The target is a tail fiber assembly protein from Enterobacteriaceae.

Target sequence: MRVEFNTSLRYILSVATQAMAPLQDAVDLGMATNAEAALLLERKKYRVLLNRIDTSNAPDIEWPASPN

Starting antibody Fv, numbered sequentially along each chain: VH: QVQLKESGPGLVQPSQTLSLTCTVSGFSVENDYLNWVRQATGRGLEWMGGVLLGDLTDYNSALKSRLTITRDTSKSQVFLKMHSLQSEDTATYYCARGNIKSISTPLALDAWGQGTTVTVSS VL: DIQMTQSPASLSASLGETVTIECRASEDIDDGLAWYQQKPGKSPQLLIYNADTLETGVPSRFSGSGSGTQYSLKINSLQSEDVASYFCQHLYEAPSTFGGGTKLELK

Every structure here is a prediction, and each effect is computed from the modelled interface rather than measured.

## Variant 1

Heavy Leu53Pro/Gly54Arg is expected to help, and it replaces the starting design as the reference. In CDR-H2, heavy Leu53 lies against target Tyr46 and Trp63, while the proline keeps no consistent contact. The arginine reaches much further than the glycine, forming a salt bridge with target Glu42, hydrogen bonding to Arg43 and Ala65, and resting against Tyr46, Ser66 and Pro67. Either these contacts or a loop stiffened by proline could account for the gain.

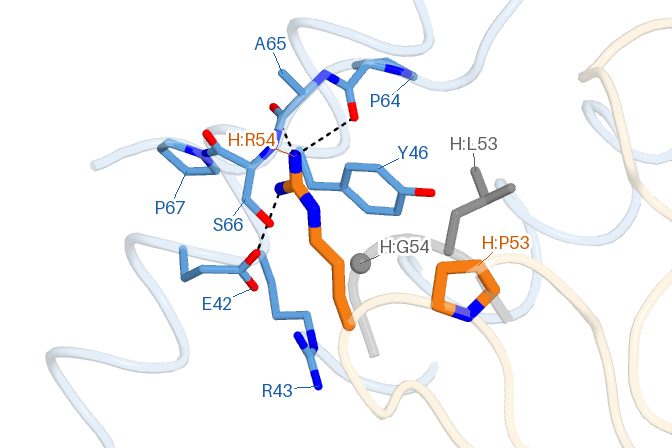
Heavy Leu53Pro/Gly54Arg near target Glu42, Arg43 and Tyr46, with old side chains gray, new ones orange and target residues blue. Dashes in these pictures mark polar contacts in a single prediction; a bond that most other predictions lack is treated as absent in the text.

## Variant 2

Heavy Tyr33Arg/Leu52Asn/Ile103Val makes no clear difference to predicted binding, so the reference stands. In CDR-H1, arginine preserves the tyrosine's hydrogen bond and packing with target Tyr11. Heavy Asn52 keeps the leucine's contact with target Ile12 but drops Val15. In CDR-H3, the shorter valine gives up the isoleucine's hold on target Leu9, Ile53 and Ile61 through Trp63. The contacts do not explain why these losses cost so little.

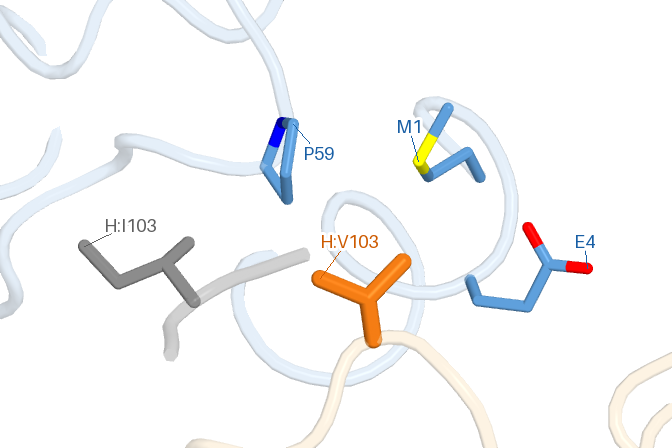
Heavy Ile103Val near target Met1, Glu4 and Pro59, with the old binder laid onto the new pose.

## Variant 3

Heavy Leu52Asp/Arg54Phe with light Asp30Ser is a poorer predicted binder than the reference. Two salt bridges disappear: heavy Arg54 to target Glu42, and light Asp30, in CDR-L1, to target Arg10. The phenylalanine offers only nonpolar contact with target Ile12, Tyr46 and Ser66. Heavy Asp52 hardly reaches target Ile12 and Val15, a hydrophobic patch that probably suits leucine better than a charge.

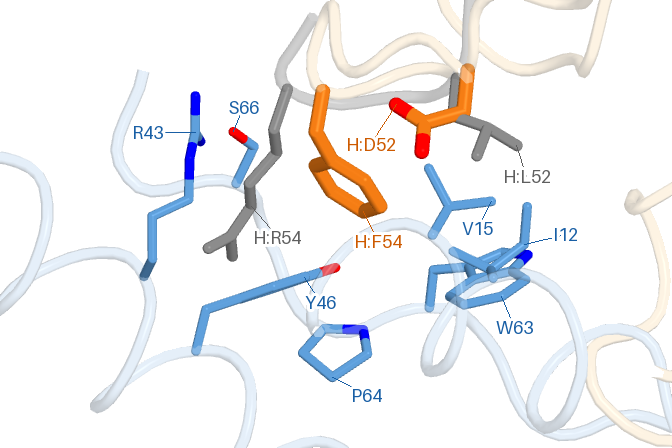
Heavy Leu52Asp/Arg54Phe with target Ile12, Val15, Tyr46 and Ser66.

## Variant 4

Heavy Tyr33Phe/Leu56Ile is expected to hurt and is dropped. The phenylalanine still lies against target Tyr11, but without a hydroxyl it cannot hydrogen bond to it. In CDR-H2, isoleucine meets the same target residues as leucine: Val15, Ala16, Arg43 and Tyr46. The missing bond is the more visible explanation, though isoleucine's different branching may also matter.

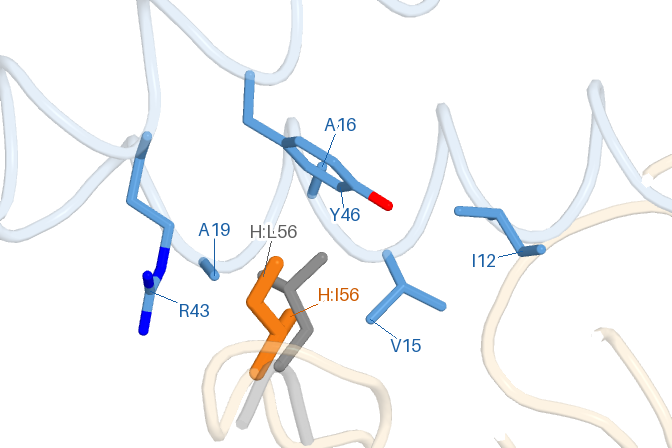
Heavy Leu56Ile among target Val15, Ala16, Arg43 and Tyr46.

## Variant 5

Predicted binding stays about level with heavy Lys101Ser/Ser102Thr and light Glu93Lys, and the reference is kept. Heavy 101 only grazes target Trp63 as either residue. Heavy Thr102 loses the serine's hydrogen bond to target Asp60, and light Lys93, in CDR-L3, loosens the glutamate's contact with target Ser14. These interactions appear to be dispensable.

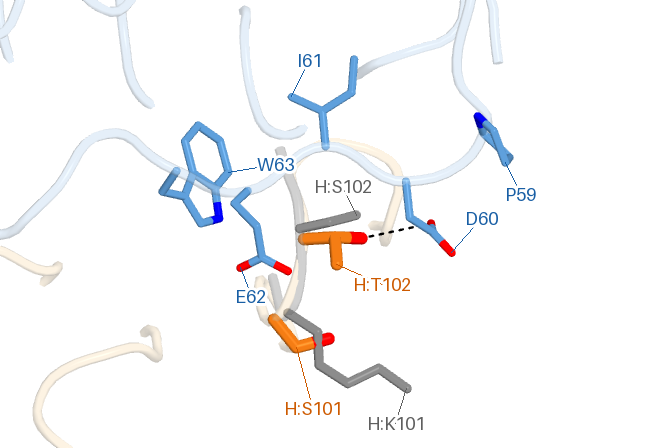
Heavy Lys101Ser/Ser102Thr beside target Pro59 through Trp63.

## Variant 6

Heavy Leu52Trp/Thr105Asn gives a poorer predicted binder and is set aside. Tryptophan adds target Tyr11 to the leucine's contacts with Ile12 and Val15, but the antibody moves and heavy Tyr33 loses Tyr11 altogether. The large ring may be crowding out a better partner. In CDR-H3, the asparagine also lacks the backbone hydrogen bond that heavy Thr105 makes to target Ser8.

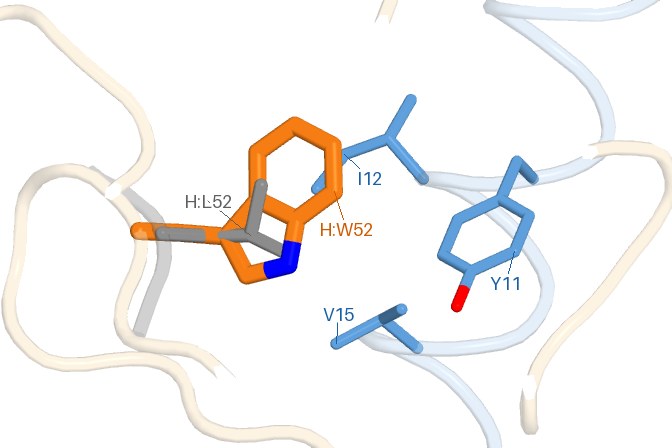
Heavy Leu52Trp with target Tyr11, Ile12 and Val15.

## Variant 7

Heavy Leu56Arg/Asp58Glu with light Ser96Leu is expected to hurt badly and is discarded. The antibody cannot be placed reliably, so the new contacts are unknown. In the reference, heavy Asp58 and the backbone of light Ser96 both hydrogen bond to target Tyr11, and larger side chains may not fit there. Heavy Arg56 would also bring a positive charge into the leucine's largely nonpolar site, next to target Arg43.

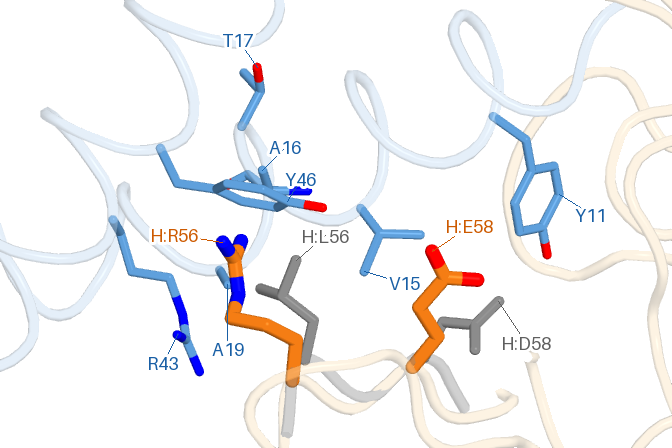
Heavy Leu56Arg/Asp58Glu laid onto the reference pose, near target Tyr11, Val15, Arg43 and Tyr46.

## Variant 8

Combining heavy Lys101Trp with light Asp30Asn yields a poorer predicted binder, so neither is kept. The tryptophan settles against target Trp63, which the lysine only brushes. However, neutral asparagine cannot sustain the aspartate's salt bridge to target Arg10, and heavy Tyr33 loses its hydrogen bond to target Tyr11. The added aromatic contact apparently does not make up for these polar losses.

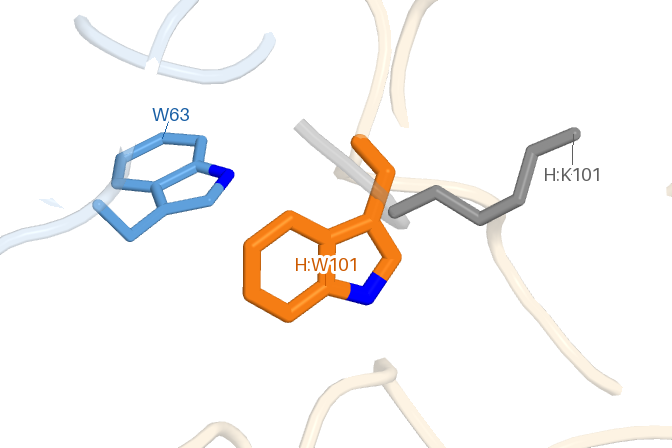
Heavy Lys101Trp beside target Trp63.

## Variant 9

Heavy Leu107Tyr with light Ile29Phe/Ala94Val is expected to hurt, leaving the reference in place. In CDR-H3, tyrosine keeps the leucine's contact with target Tyr11 and adds Ser8. Light Val94 still meets Tyr11 but loses the alanine's backbone hydrogen bonds to target Ser14 and Gln18. Light Phe29 makes no lasting contact, and neighboring light Asp30 lets go of target Arg10. The extra bulk may push the light-chain loops out of position.

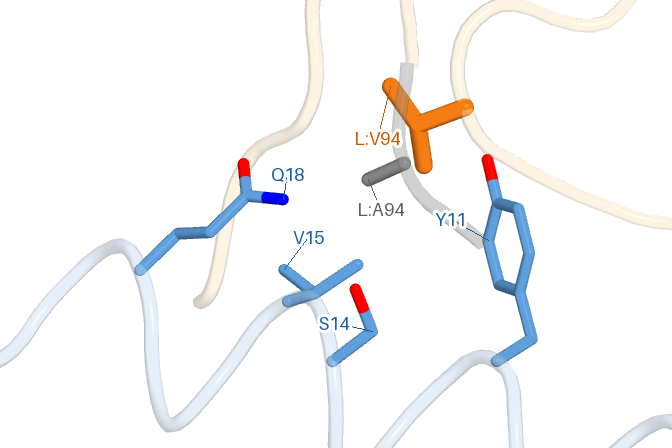
Light Ala94Val with target Tyr11, Ser14, Val15 and Gln18.

## Variant 10

Heavy Arg54Gly/Thr57Glu with light Gly32Val is a better predicted binder and becomes the reference. The antibody repositions, trading the arginine's network for a backbone hydrogen bond from heavy Gly54 to target Tyr46. Heavy Pro53 now meets target Trp63, and the backbones of heavy Asp55 and Lys101 bond to target Arg43 and Ile61, respectively.

In CDR-L1, valine supplies a side chain that reaches target Thr7, while heavy 57 only skims target Val15 before and after. Glycine may let CDR-H2 seat more snugly, but no change is tested alone. The salt bridge to target Glu42 is evidently not essential.

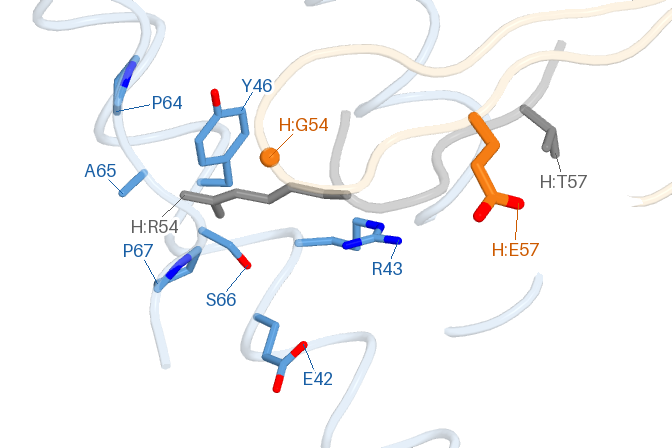
Heavy Arg54Gly/Thr57Glu near target Glu42, Arg43, Tyr46 and Ser66.

## Variant 11

Against the new reference, heavy Ile100Gly/Lys101Arg is expected to hurt and is not adopted. In CDR-H3, heavy Ile100 nestles among target Ser8, Ile12 and Trp63, whereas glycine retains only the backbone hydrogen bond to Trp63. Heavy Arg101 loses the lysine's backbone pairing with target Ile61, and heavy Ile103 takes it up as the antibody shifts. Removing the isoleucine side chain probably costs the loop a hydrophobic anchor.

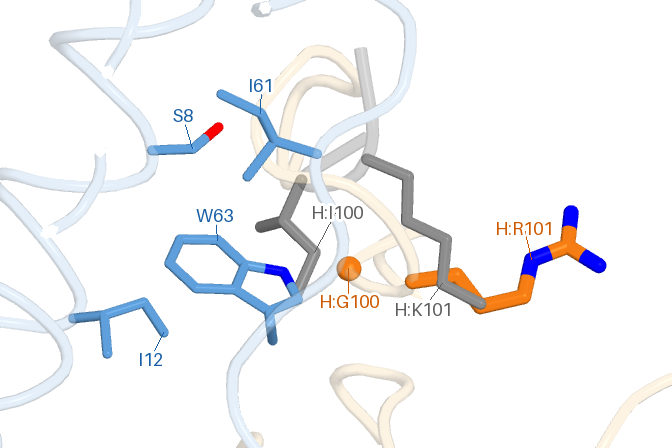
Heavy Ile100Gly/Lys101Arg with target Ser8, Ile12, Ile61 and Trp63.

## Variant 12

Heavy Tyr33Phe/Gly54Ile/Ser102Tyr is a much poorer predicted binder and is rejected. Phenylalanine again forfeits the hydrogen bond to target Tyr11. Heavy Ile54 adds contact with target Arg43, Tyr46 and Ser66, and heavy Tyr102 covers target Asp60 through Glu62, which the serine scarcely reaches. Meanwhile, heavy Pro53, Leu56 and Ile100 lose target Trp63, Tyr46 and Ile12, respectively, suggesting that the new bulk displaces established packing.

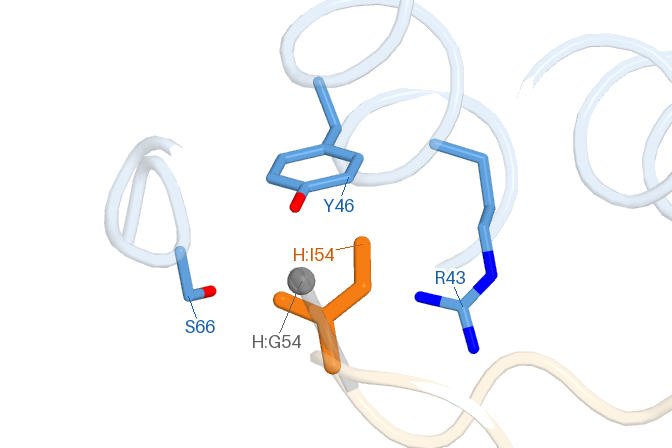
Heavy Gly54Ile against target Arg43, Tyr46 and Ser66.

## Variant 13

The CDR-H1 pair heavy Asn31Gln/Tyr33Pro is expected to hurt, so the reference holds. The longer glutamine reaches target Trp63 and hydrogen bonds to its backbone, where asparagine makes only glancing contact. Proline, however, abandons target Tyr11, and heavy Ile100 and Lys101 lose their backbone bonds to target Trp63 and Ile61. Losing the tyrosine's ring and hydroxyl plausibly outweighs the new bond.

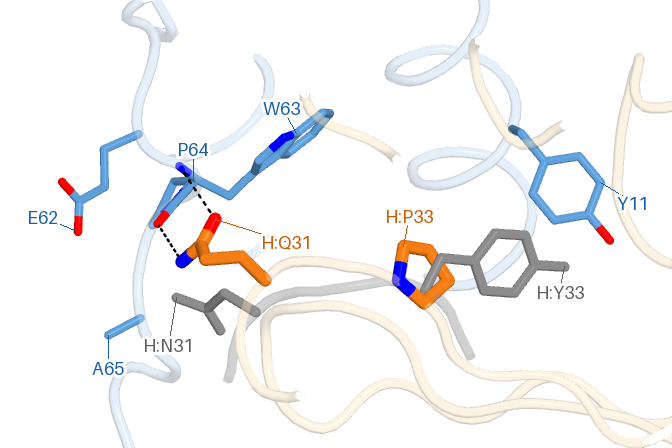
Heavy Asn31Gln/Tyr33Pro with target Tyr11 and Trp63.

## Variant 14

With heavy Gly54Tyr/Ile100Phe, the antibody is a far poorer predicted binder, and both changes are dropped. The tyrosine spreads over target Ile12, Tyr46 and Trp63 through Ser66, far beyond the glycine's reach. The phenylalanine keeps all the isoleucine's partners. Heavy Pro53 loses target Trp63, and heavy Lys101 and Ile103 lose backbone bonds to target Ile61 and Asn6. Two rings converging on target Ile12 and Trp63 may overfill the site, though the contacts alone do not explain so large a decline.

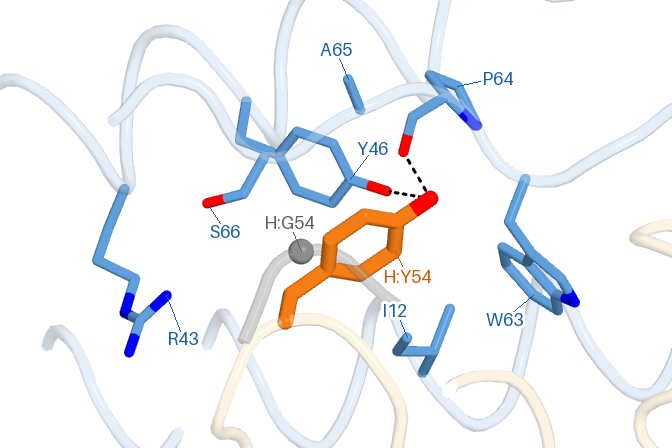
Heavy Gly54Tyr among target Ile12, Arg43, Tyr46 and Trp63 through Ser66.

## Variant 15

Heavy Leu107Gln with light Leu91Trp is expected to hurt and is not carried forward. The leucine covers target Thr7, Ser8 and Tyr11 and bonds to Thr7 through its backbone, but the polar glutamine keeps only Tyr11. In CDR-L3, tryptophan presses against that same tyrosine, which light Leu91 hardly meets. Heavy Tyr33 loses its hydrogen bond there, perhaps again through crowding.

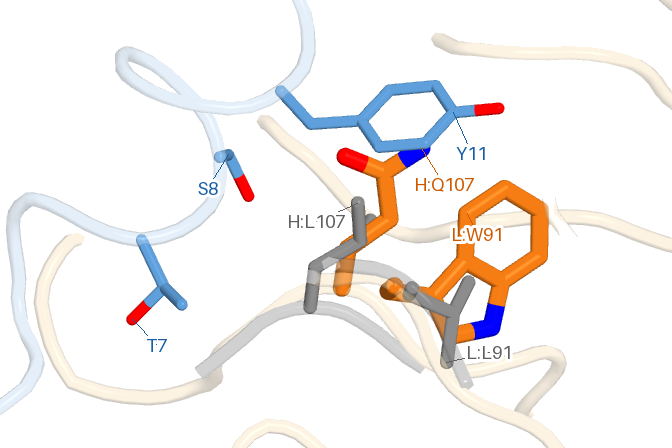
Heavy Leu107Gln and light Leu91Trp around target Thr7, Ser8 and Tyr11.

## Variant 16

Heavy Ile100Gln/Ile103Arg with light Val32Arg makes a much poorer predicted binder, and the reference stays. The antibody shifts, with heavy Gln100 leaving target Ile12 and Trp63 for Leu9 and Ile61. Heavy Arg103 keeps target Thr55 but loses Ala58, Pro59 and Ile61. Light Arg32 exchanges the valine's packing at target Thr7 for a hydrogen bond. All three new residues find hydrogen bonds, but these seem a poor substitute for nonpolar packing.

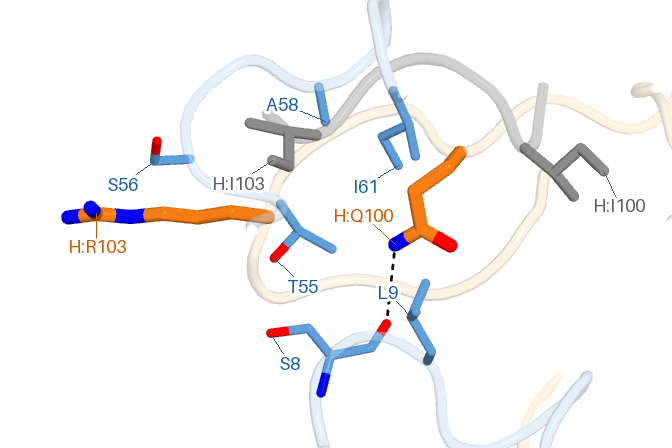
Heavy Ile100Gln/Ile103Arg near target Ser8, Leu9, Thr55 and Ile61, with the old binder laid onto the new pose.

## What the target favors

The best design is variant 10, a far better predicted binder than the start, with a moderately confident interface model. It carries heavy Leu53Pro/Thr57Glu and light Gly32Val, with heavy 54 back at glycine.

Final sequence: VH: QVQLKESGPGLVQPSQTLSLTCTVSGFSVENDYLNWVRQATGRGLEWMGGVLPGDLEDYNSALKSRLTITRDTSKSQVFLKMHSLQSEDTATYYCARGNIKSISTPLALDAWGQGTTVTVSS VL: DIQMTQSPASLSASLGETVTIECRASEDIDDVLAWYQQKPGKSPQLLIYNADTLETGVPSRFSGSGSGTQYSLKINSLQSEDVASYFCQHLYEAPSTFGGGTKLELK

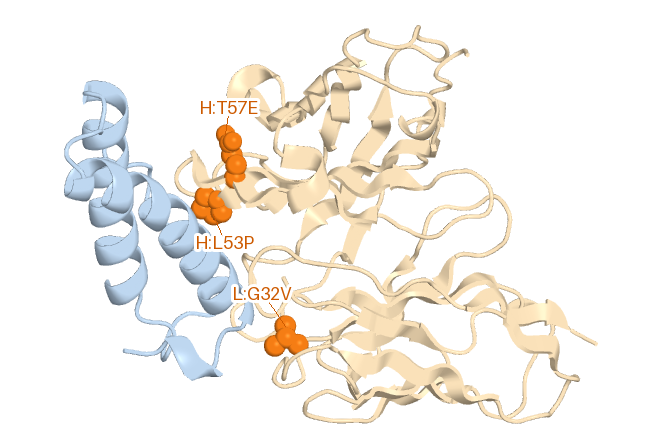
The final complex, with the target pale blue, the binder pale orange and side chains that differ from the start as orange spheres.

Because every variant combines changes, preferences at single positions are inferences. The predictions favor a close ring of partners around target Tyr11: a hydrogen-bonding side chain at heavy 33 (tyrosine, or possibly arginine), heavy Asp58, and small light Ala94 and Ser96, whose backbones bond to the target helix. Target Arg10 appears to want an acidic partner at light 30.

Elsewhere, the models favor moderately sized aliphatic side chains. Heavy Leu52 and Leu56 cover target Ile12, Val15, Ala16 and Tyr46, heavy Ile100 sits between target Ile12 and Trp63, and heavy Leu107 and light Val32 meet target Thr7. Heavy Ile103 lies along the target loop from Thr55 to Ile61, although valine there and asparagine at heavy 52 are tolerated in an earlier pose. Heavy Pro53 and Gly54 form a compact stretch against target Trp63 and Tyr46.

The predictions argue against charges in the nonpolar sites, extra bulk around target Tyr11, large hydrophobic residues at heavy 54, and stripping heavy 33 or light 30 of its polar interaction. New contacts generally fail to improve predicted binding when they displace this core.